# A nanobody interface with a DUF1367 family protein

A glutamate projecting from a helix marked the binding site on the target, a DUF1367 family protein from Sphingomonadales. Other acidic side chains and a patch of nonpolar residues lay nearby. A 113-residue nanobody (VHH) was varied against this surface, with each round built on the running best and compared with it. All structures and binding outcomes here were computed, not measured in experiments.

Target sequence: MSKIAPHHFVKTAAGFIPKSNAAREFHAKTRLGATVELKARRPRNHQHHRKLFALLGLVADNNEQFSGPEDVLVAIKAATGHGRWLKLEGATREVFMPESIAFDAMSQDEFEPFYEQAVAAVRRWWLPVGNDELEEAINAFAA

Starting binder: DVQLQASGGGSVQAGGSLRLSCVASQNISGFHLMGWYRQVPGSQRERVALIFGSRANYAGSVEGRFTISRDNAKNSIYLQMNNLKPEDSAVYYCRASDGRTYWGQGTQVTVSS

Modelled complex:
Amino acid sequence: MSKIAPHHFVKTAAGFIPKSNAAREFHAKTRLGATVELKARRPRNHQHHRKLFALLGLVADNNEQFSGPEDVLVAIKAATGHGRWLKLEGATREVFMPESIAFDAMSQDEFEPFYEQAVAAVRRWWLPVGNDELEEAINAFAA
Amino acid sequence: DVQLQASGGGSVQAGGSLRLSCVASQNISGFHLMGWYRQVPGSQRERVALIFGSRANYAGSVEGRFTISRDNAKNSIYLQMNNLKPEDSAVYYCRASDGRTYWGQGTQVTVSS
Repeated sequence: MSKIAPHHFVKTAAGFIPKSNAAREFHAKTRLGATVELKARRPRNHQHHRKLFALLGLVADNNEQFSGPEDVLVAIKAATGHGRWLKLEGATREVFMPESIAFDAMSQDEFEPFYEQAVAAVRRWWLPVGNDELEEAINAFAA
Repeated sequence: DVQLQASGGGSVQAGGSLRLSCVASQNISGFHLMGWYRQVPGSQRERVALIFGSRANYAGSVEGRFTISRDNAKNSIYLQMNNLKPEDSAVYYCRASDGRTYWGQGTQVTVSS
């Protein structure tokens, strides 16, 4: 597997300033006035991703409606309003178009409400377990 | 309510094996979360192994040595304990959850060097 050190930047009033060693080296190597093309995303929060996917896996393994964790994620997004419904020509009913979400790029303030909604939907519709017991399982399997 | 009866404890020399059993008073096919915990007097009860559906998770101190399993036909949960060490000595409790948590009464495991 090829690995490149991440180019982390911090936003200031003056713009994005290099934070990681790789970003500082890139900045130092780039001349004043040069134009660069950047593809940016928020840094990954691996724990958010692990918690969410532990939840999805627990549901998929314990409710036969779902073929895998991806189906559970779509169901959660539908139940929590993270997407839109489309009426398409030739379809017998509406089609749900789930919103794309980079969960491990979410801040804690963004992730926590989504995650709480996801757990509530799961407990209401697909896995009738106690809240503390489900959280214990999620934390164990996210580790 | 559901009653859990743990058994299979005993005394064993270090390096030995034991198999713990936990029999439920009713059908366990609807229990999603089950597990084994252990407690030494004066300490908090600690998780040893969990099973959720078919997924198992283990405490790091027992990984590779212990195996949790369930047999729904026998209404039972098992903990196979291999390569036992003196630090594994504790009272072992089984647990099951169906939205409410049920505990067994425990079974003593004593590992001597």

Residues were numbered sequentially along each chain, not by an antibody scheme. In the starting complex, that glutamate, target E136, formed a hydrogen bond with binder Y37 in the framework and a salt bridge with binder R95 in CDR3, the third binding loop. Binder L33, S97 and T101 met the neighboring target E133. Binder H32 and F52 covered largely nonpolar surface, and binder R55 paired with target D61.

## CDR2 and the nonpolar patch

Round 1 introduced G53L in CDR2, and the predicted verdict for binding was improvement. The glycine had only grazed target N62, whereas the leucine packed against both N62 and V129, probably filling space that had been empty. The surroundings also adjusted. Binder H32 gained a hydrogen bond and packing with target E133, and binder R47 reached target A140, while binder F52 lost contact with target N62, L127 and F141. G53L was carried forward.

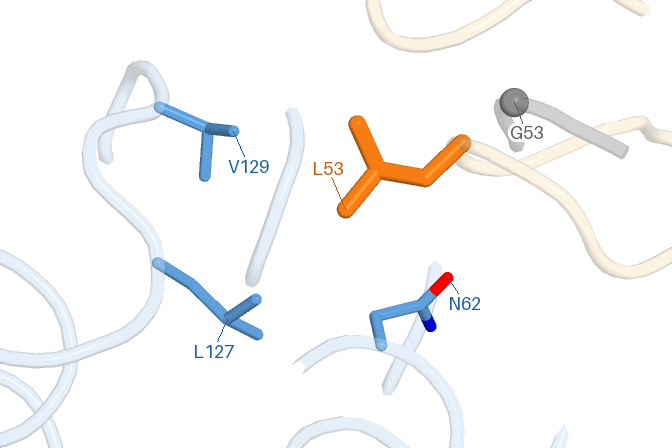
G53L beside target N62, L127 and V129, with the old binder laid onto the new pose, the old side chain gray, the new one orange and target residues blue. Dashes in these pictures mark polar contacts in a single prediction; the text goes by what most predictions agree on, which may be fewer bonds.

Under F52L/N57D, both in CDR2, the modelled affinity moved downward in round 2. The smaller leucine at binder position 52 kept target L58, L134 and A137 and added F141, but no longer reached V129 or E133. Binder D57 lay against target A140 and F141 as the asparagine had, and binder H32 lost its hydrogen bond to target E133. Either removing the aromatic ring or bringing a negative charge to an acidic site could have been responsible. Neither change was kept.

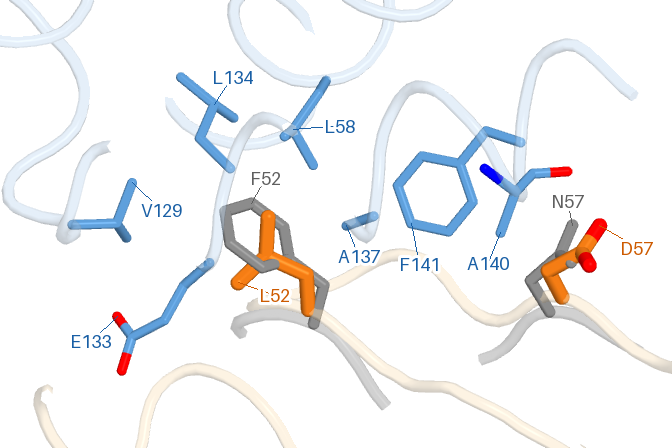
F52L/N57D with target L58, V129, E133, L134, A137, A140 and F141.

By the model's reckoning, the L53R variant of round 3 was a far weaker binder than the running best. The leucine had rested on target N62 and V129, but the arginine variant could not be placed reliably, so its contacts were unknown. A long, charged side chain may have been a poor fit for a partly nonpolar spot that accepted glycine and favored leucine. The binder retained L53.

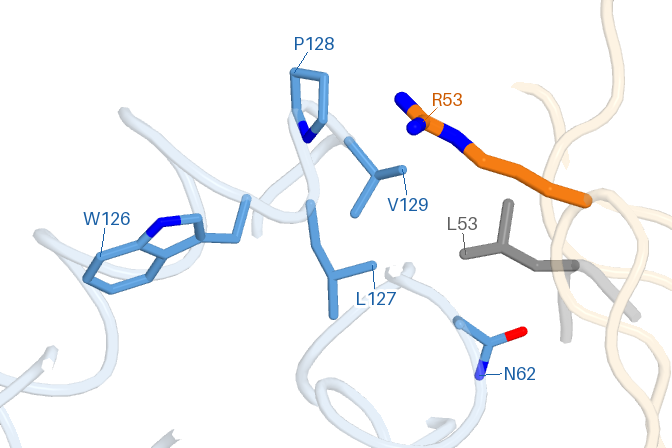
L53R with target N62, W126, L127, P128 and V129.

## CDR1, CDR2 and the acidic side chains

For H32N/R55Q in round 4, the model expected binding to rise. In CDR1, binder N32 preserved the histidine's packing on target V129 and E133, along with its hydrogen bond to E133. In CDR2, binder Q55 stayed against target D61 and F141 but gave up the arginine's salt bridge to D61. Binder L53 also lost target V129, and the backbone of binder S54 lost a hydrogen bond to target N62. These contacts did not explain the gain, and neither change could be credited alone. Both entered the running best.

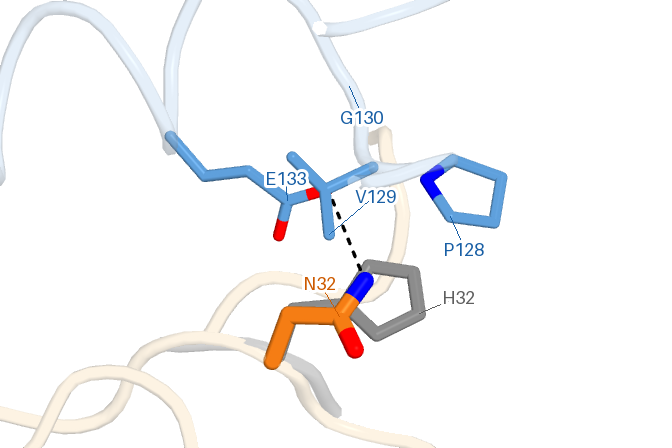
H32N with target P128, V129, G130 and E133.

Round 5 tested L33I in CDR1, and predicted affinity for the target worsened. Both isomers packed against target E133 and E136, but the framework contacts differed. Binder Y37 lost its packing on target E136, binder R47 lost a salt bridge to the same glutamate, and binder L50 left target A140. The return of the L53 and S54 contacts lost by the binder in round 4 did not compensate. Isoleucine branches closer to the backbone, which may have altered how the binder sat on the helix. L33 was retained.

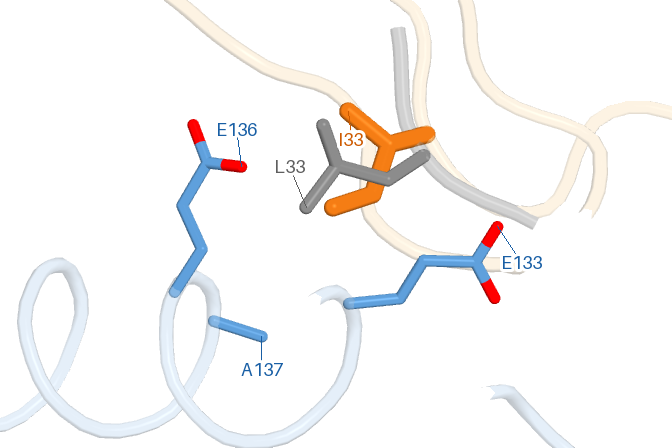
L33I with target E133, E136 and A137.

## CDR1 and CDR3 around target E133

When L33E/S97P was introduced in round 6, the computed verdict for binding was impairment. Binder E33 still lay against target E133 and E136, now placing a carboxylate beside like charges. In CDR3, binder P97 touched target E133 but lacked the serine's hydrogen bond, and the backbone bond from binder G99 to that glutamate also disappeared. Charge repulsion and proline's constraint on the loop were both plausible causes, which this pair could not separate. The running best was unchanged.

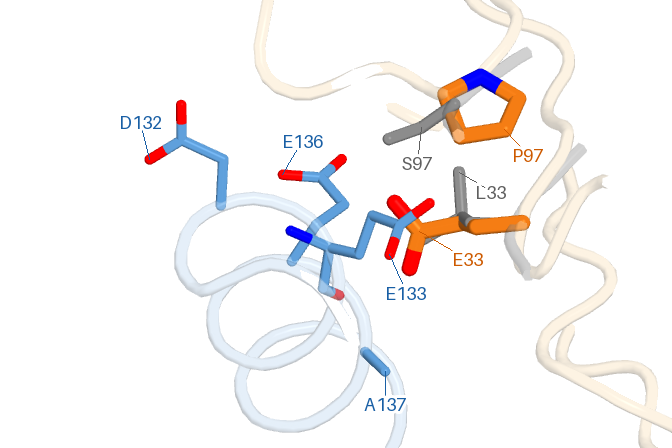
L33E/S97P with target D132, E133, E136 and A137.

Under S97Y in round 7, predicted affinity moved sharply downward. The tyrosine spread across target D132 and E133 without reproducing the serine's hydrogen bond. At target E136, packing by binder Y37 and R95 was lost, as was the salt bridge from binder R47. The ring seemed too bulky for this position, gaining local contact at the expense of the fit one helical turn away. The change was discarded.

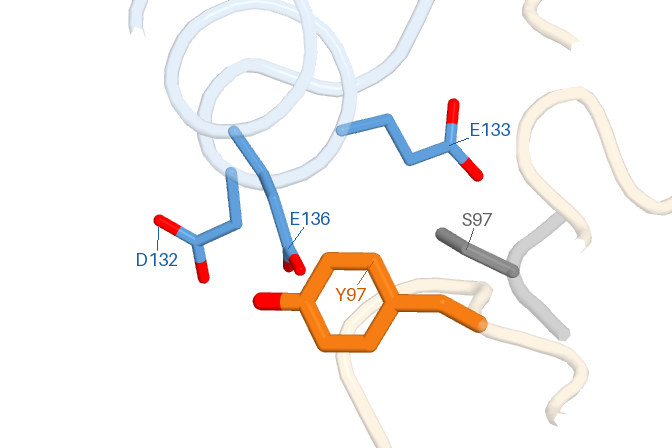
S97Y with target D132, E133 and E136.

The model rated the N32L variant of round 8 a much weaker binder than the running best. Leucine is close to asparagine in size, but its side chain cannot donate a hydrogen bond. It kept target V129 and lost both the bond and the packing with target E133. Binder S97 also lost its bond to that glutamate, and binder Y37 no longer packed on target E136. This suggested that position 32 needed a polar group facing the carboxylate, and N32 stayed.

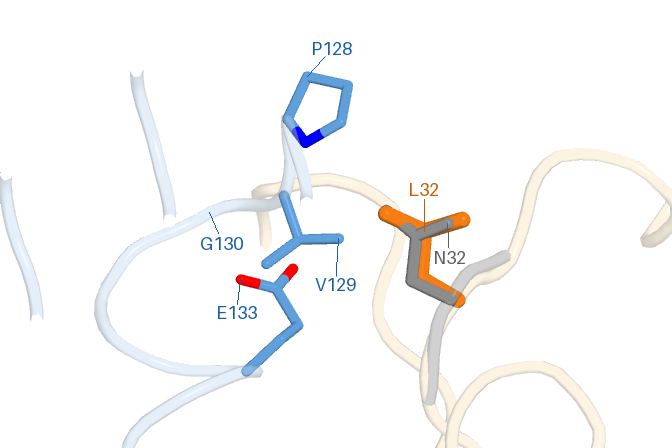
N32L with target P128, V129, G130 and E133.

For N32R in round 9, binding was expected to fall. The arginine touched target V129 and E133, as the asparagine had, yet formed neither a hydrogen bond nor a salt bridge with the glutamate. A new bond from the backbone of binder D98 to target E133 did not make up the difference. Histidine and asparagine had both bonded from position 32, so a compact donor appeared to suit the geometry better than a long one, even with a complementary charge. N32 was again retained.

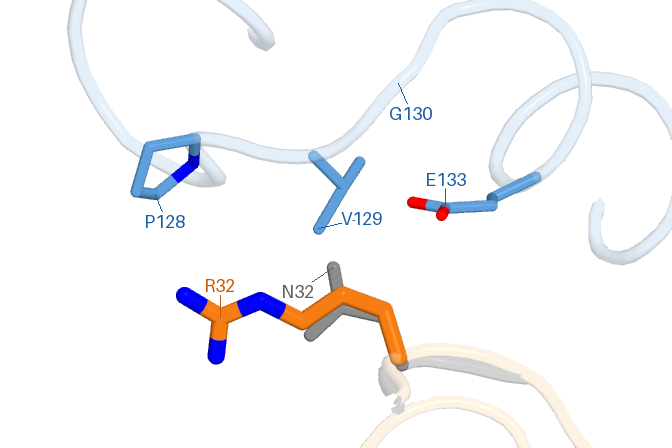
N32R with target P128, V129, G130 and E133.

Round 10 brought S97T, and computed affinity for the target worsened greatly. Although threonine retains a hydroxyl, it lay against target E133 without the serine's hydrogen bond. Binder N32 lost its packing on that glutamate, while target E136 lost the packing of binder Y37 and the salt bridge from binder R47. The resemblance to S97Y suggested that even an added methyl group crowded this position and disturbed the neighboring contacts. The binder kept S97.

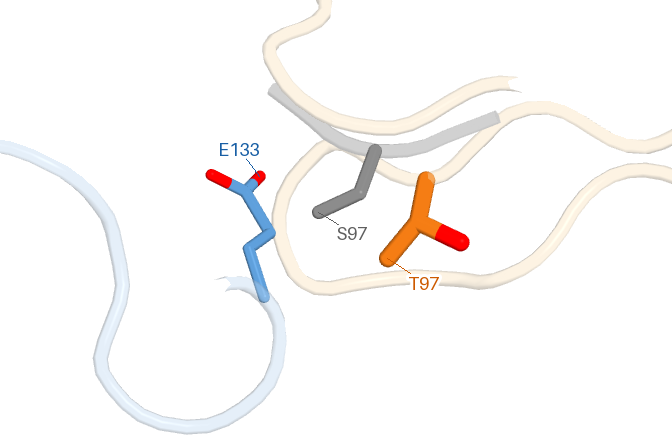
S97T with target E133.

## The nonpolar patch and the adjoining target loop

With F52M introduced in round 11, the predicted verdict for binding was severe impairment. Binder F52 had been seated among target L58, V129, L134 and A137. The methionine variant yielded no dependable arrangement of the complex, leaving no new contacts to compare. Methionine is also nonpolar, so the broad, rigid shape of the ring probably mattered, a reading consistent with the earlier decline of the pair containing F52L. F52 remained in place.

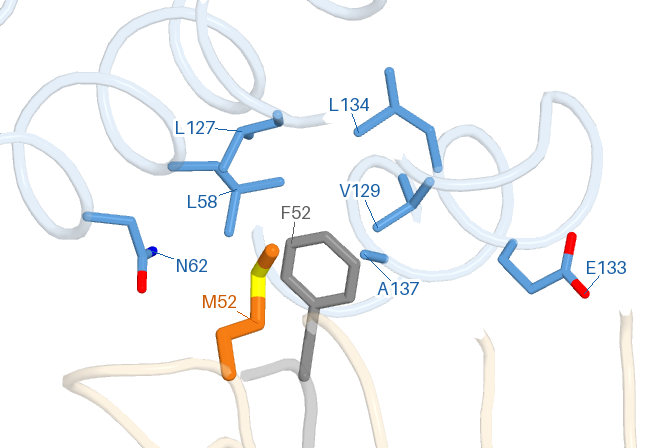
F52M with target L58, N62, L127, V129, E133, L134 and A137.

Under G99Y in CDR3, the modelled affinity moved upward in round 12. The glycine had contributed a backbone hydrogen bond to target E133. The tyrosine preserved it, packed against target V129 and G130, and hydrogen-bonded to the backbone of target P128 and V129. This added hold on the target loop apparently outweighed the costs: binder S97 lost its hydrogen bond to target E133, and binder D98 came close to that like charge. The serine's bond was thus dispensable here, suggesting that its small size was much of its value. G99Y was carried forward.

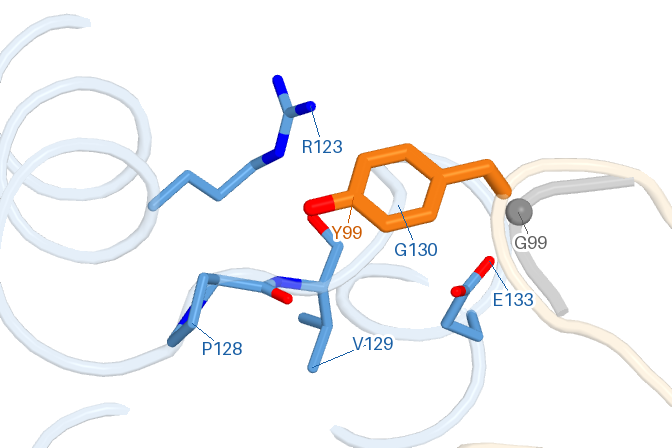
G99Y with target R123, P128, V129, G130 and E133.

## CDR contacts across the site

By the model's estimate, the Q55T/A56E variant of round 13 was about as good a binder as the running best. In that design, binder Q55 had a hydrogen bond to target D61 and packed against D61 and F141. The shorter threonine kept only the D61 packing. Binder position 56 merely brushed target F141 as either alanine or glutamate, and binder L53 regained target V129. This stretch of CDR2 appeared tolerant, although opposing effects could have cancelled. The pair was not adopted.

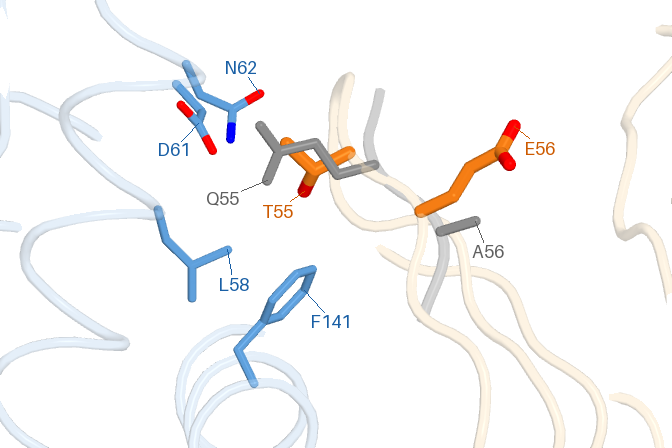
Q55T/A56E with target L58, D61, N62 and F141.

For L33K/S97K in round 14, the model expected binding to fall steeply. Binder L33 had packed against target E133 and E136, and binder S97 against E133. Lysines might have seemed natural partners for these glutamates, but no trustworthy binding pose emerged to show their contacts. Crowding at position 97 would fit the tyrosine and threonine results, although the loss of L33 could also have contributed. Both changes were dropped.

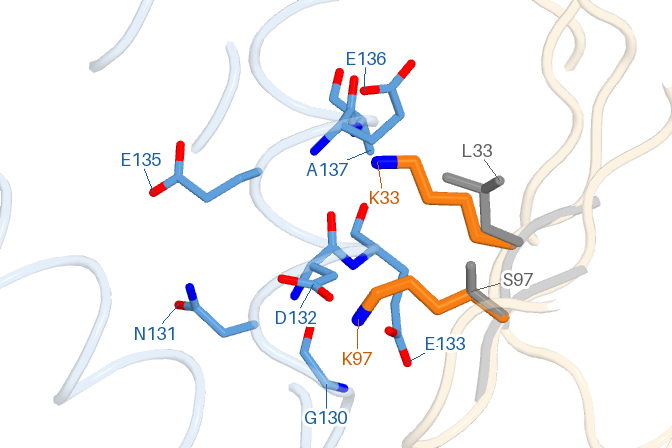
L33K/S97K, with the variant laid onto the earlier design's pose, near target D132, E133, E135 and E136.

Round 15 combined N57F/Y99G, and predicted affinity for the target worsened. Binder F57 added target L58 to the existing A140 and F141 contacts. Restoring binder G99 preserved the backbone bond to target E133 but removed the tyrosine's interactions with target P128, V129 and G130. Binder S97 recovered its hydrogen bond, and binder D98 was no longer close to target E133. In light of round 12, losing the tyrosine was the likelier cause, though N57F was never tested alone. The running best stood.

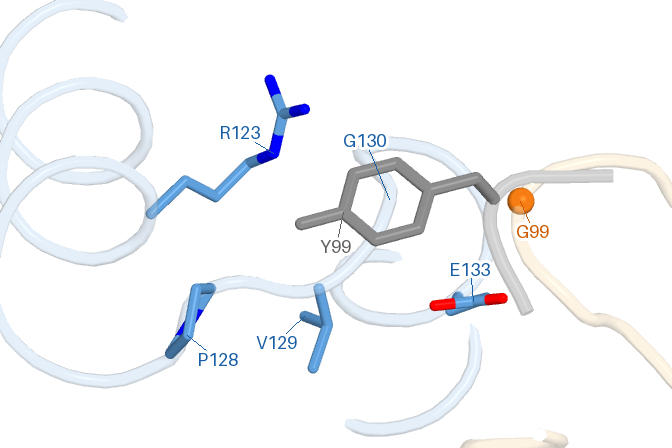
Y99G with target R123, P128, V129, G130 and E133.

When L53A/N57D was introduced in round 16, the computed verdict for binding was a large impairment. Binder L53 had contacted target N62, and binder N57 had contacted target A140 and F141. The variant's placement was too uncertain to assign contacts. Alanine may have reopened the space that leucine had filled, while aspartate brought a charge to a nonpolar surface. N57D had now appeared in two unfavorable pairs, but neither isolated its effect. The pair was rejected.

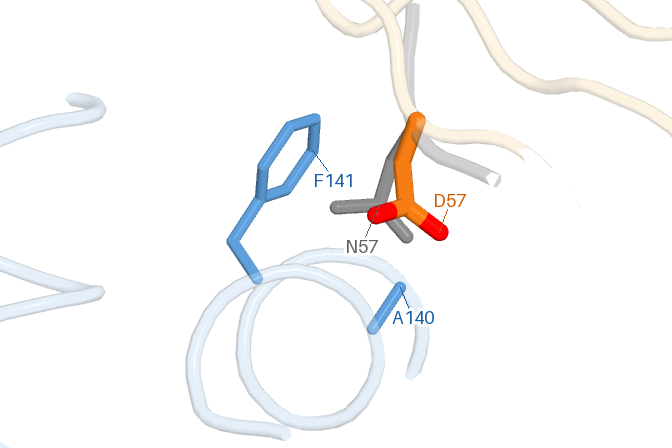
N57D with target A140 and F141.

## The interface as a whole

The best design overall came from round 12 and carried H32N/G53L/R55Q/G99Y. It was predicted to bind far better than the starting nanobody, and its interface was modelled with confidence.

Final binder: DVQLQASGGGSVQAGGSLRLSCVASQNISGFNLMGWYRQVPGSQRERVALIFLSQANYAGSVEGRFTISRDNAKNSIYLQMNNLKPEDSAVYYCRASDYRTYWGQGTQVTVSS

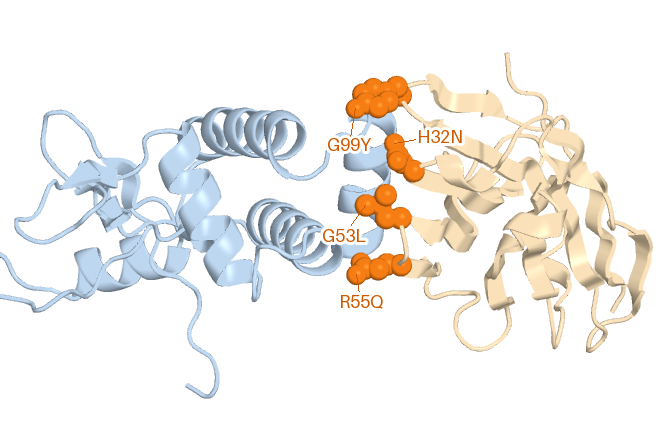
The whole final complex, with the target pale blue, the binder pale orange and the side chains that differ from the start as orange spheres.

The predictions favored a binder that combined nonpolar coverage with closely fitted polar contacts. Binder position 52 was best served by a phenylalanine ring among target L58, V129, L134 and A137, and position 53 by a leucine beside target N62. A tyrosine at binder position 99 supplied packing and hydrogen bonds to the target loop. Around target E133, the preferred binder residues were a compact hydrogen-bond donor at 32, leucine at 33 and a small serine at 97. Binder Y37, R47 and R95 engaged target E136. They were never varied, but losses in their contacts accompanied several predicted declines. Binder positions 55 and 56 appeared more permissive.

The predictions disfavored added bulk at binder position 97, leucine or arginine at 32, isoleucine at 33, methionine at 52 and arginine at 53. Aspartate at 57 was suspect only on the evidence of paired changes. Although the site was acidic, every variant that introduced lysine or arginine was predicted to bind more weakly, suggesting that shape and hydrogen-bond geometry counted for more than added positive charge.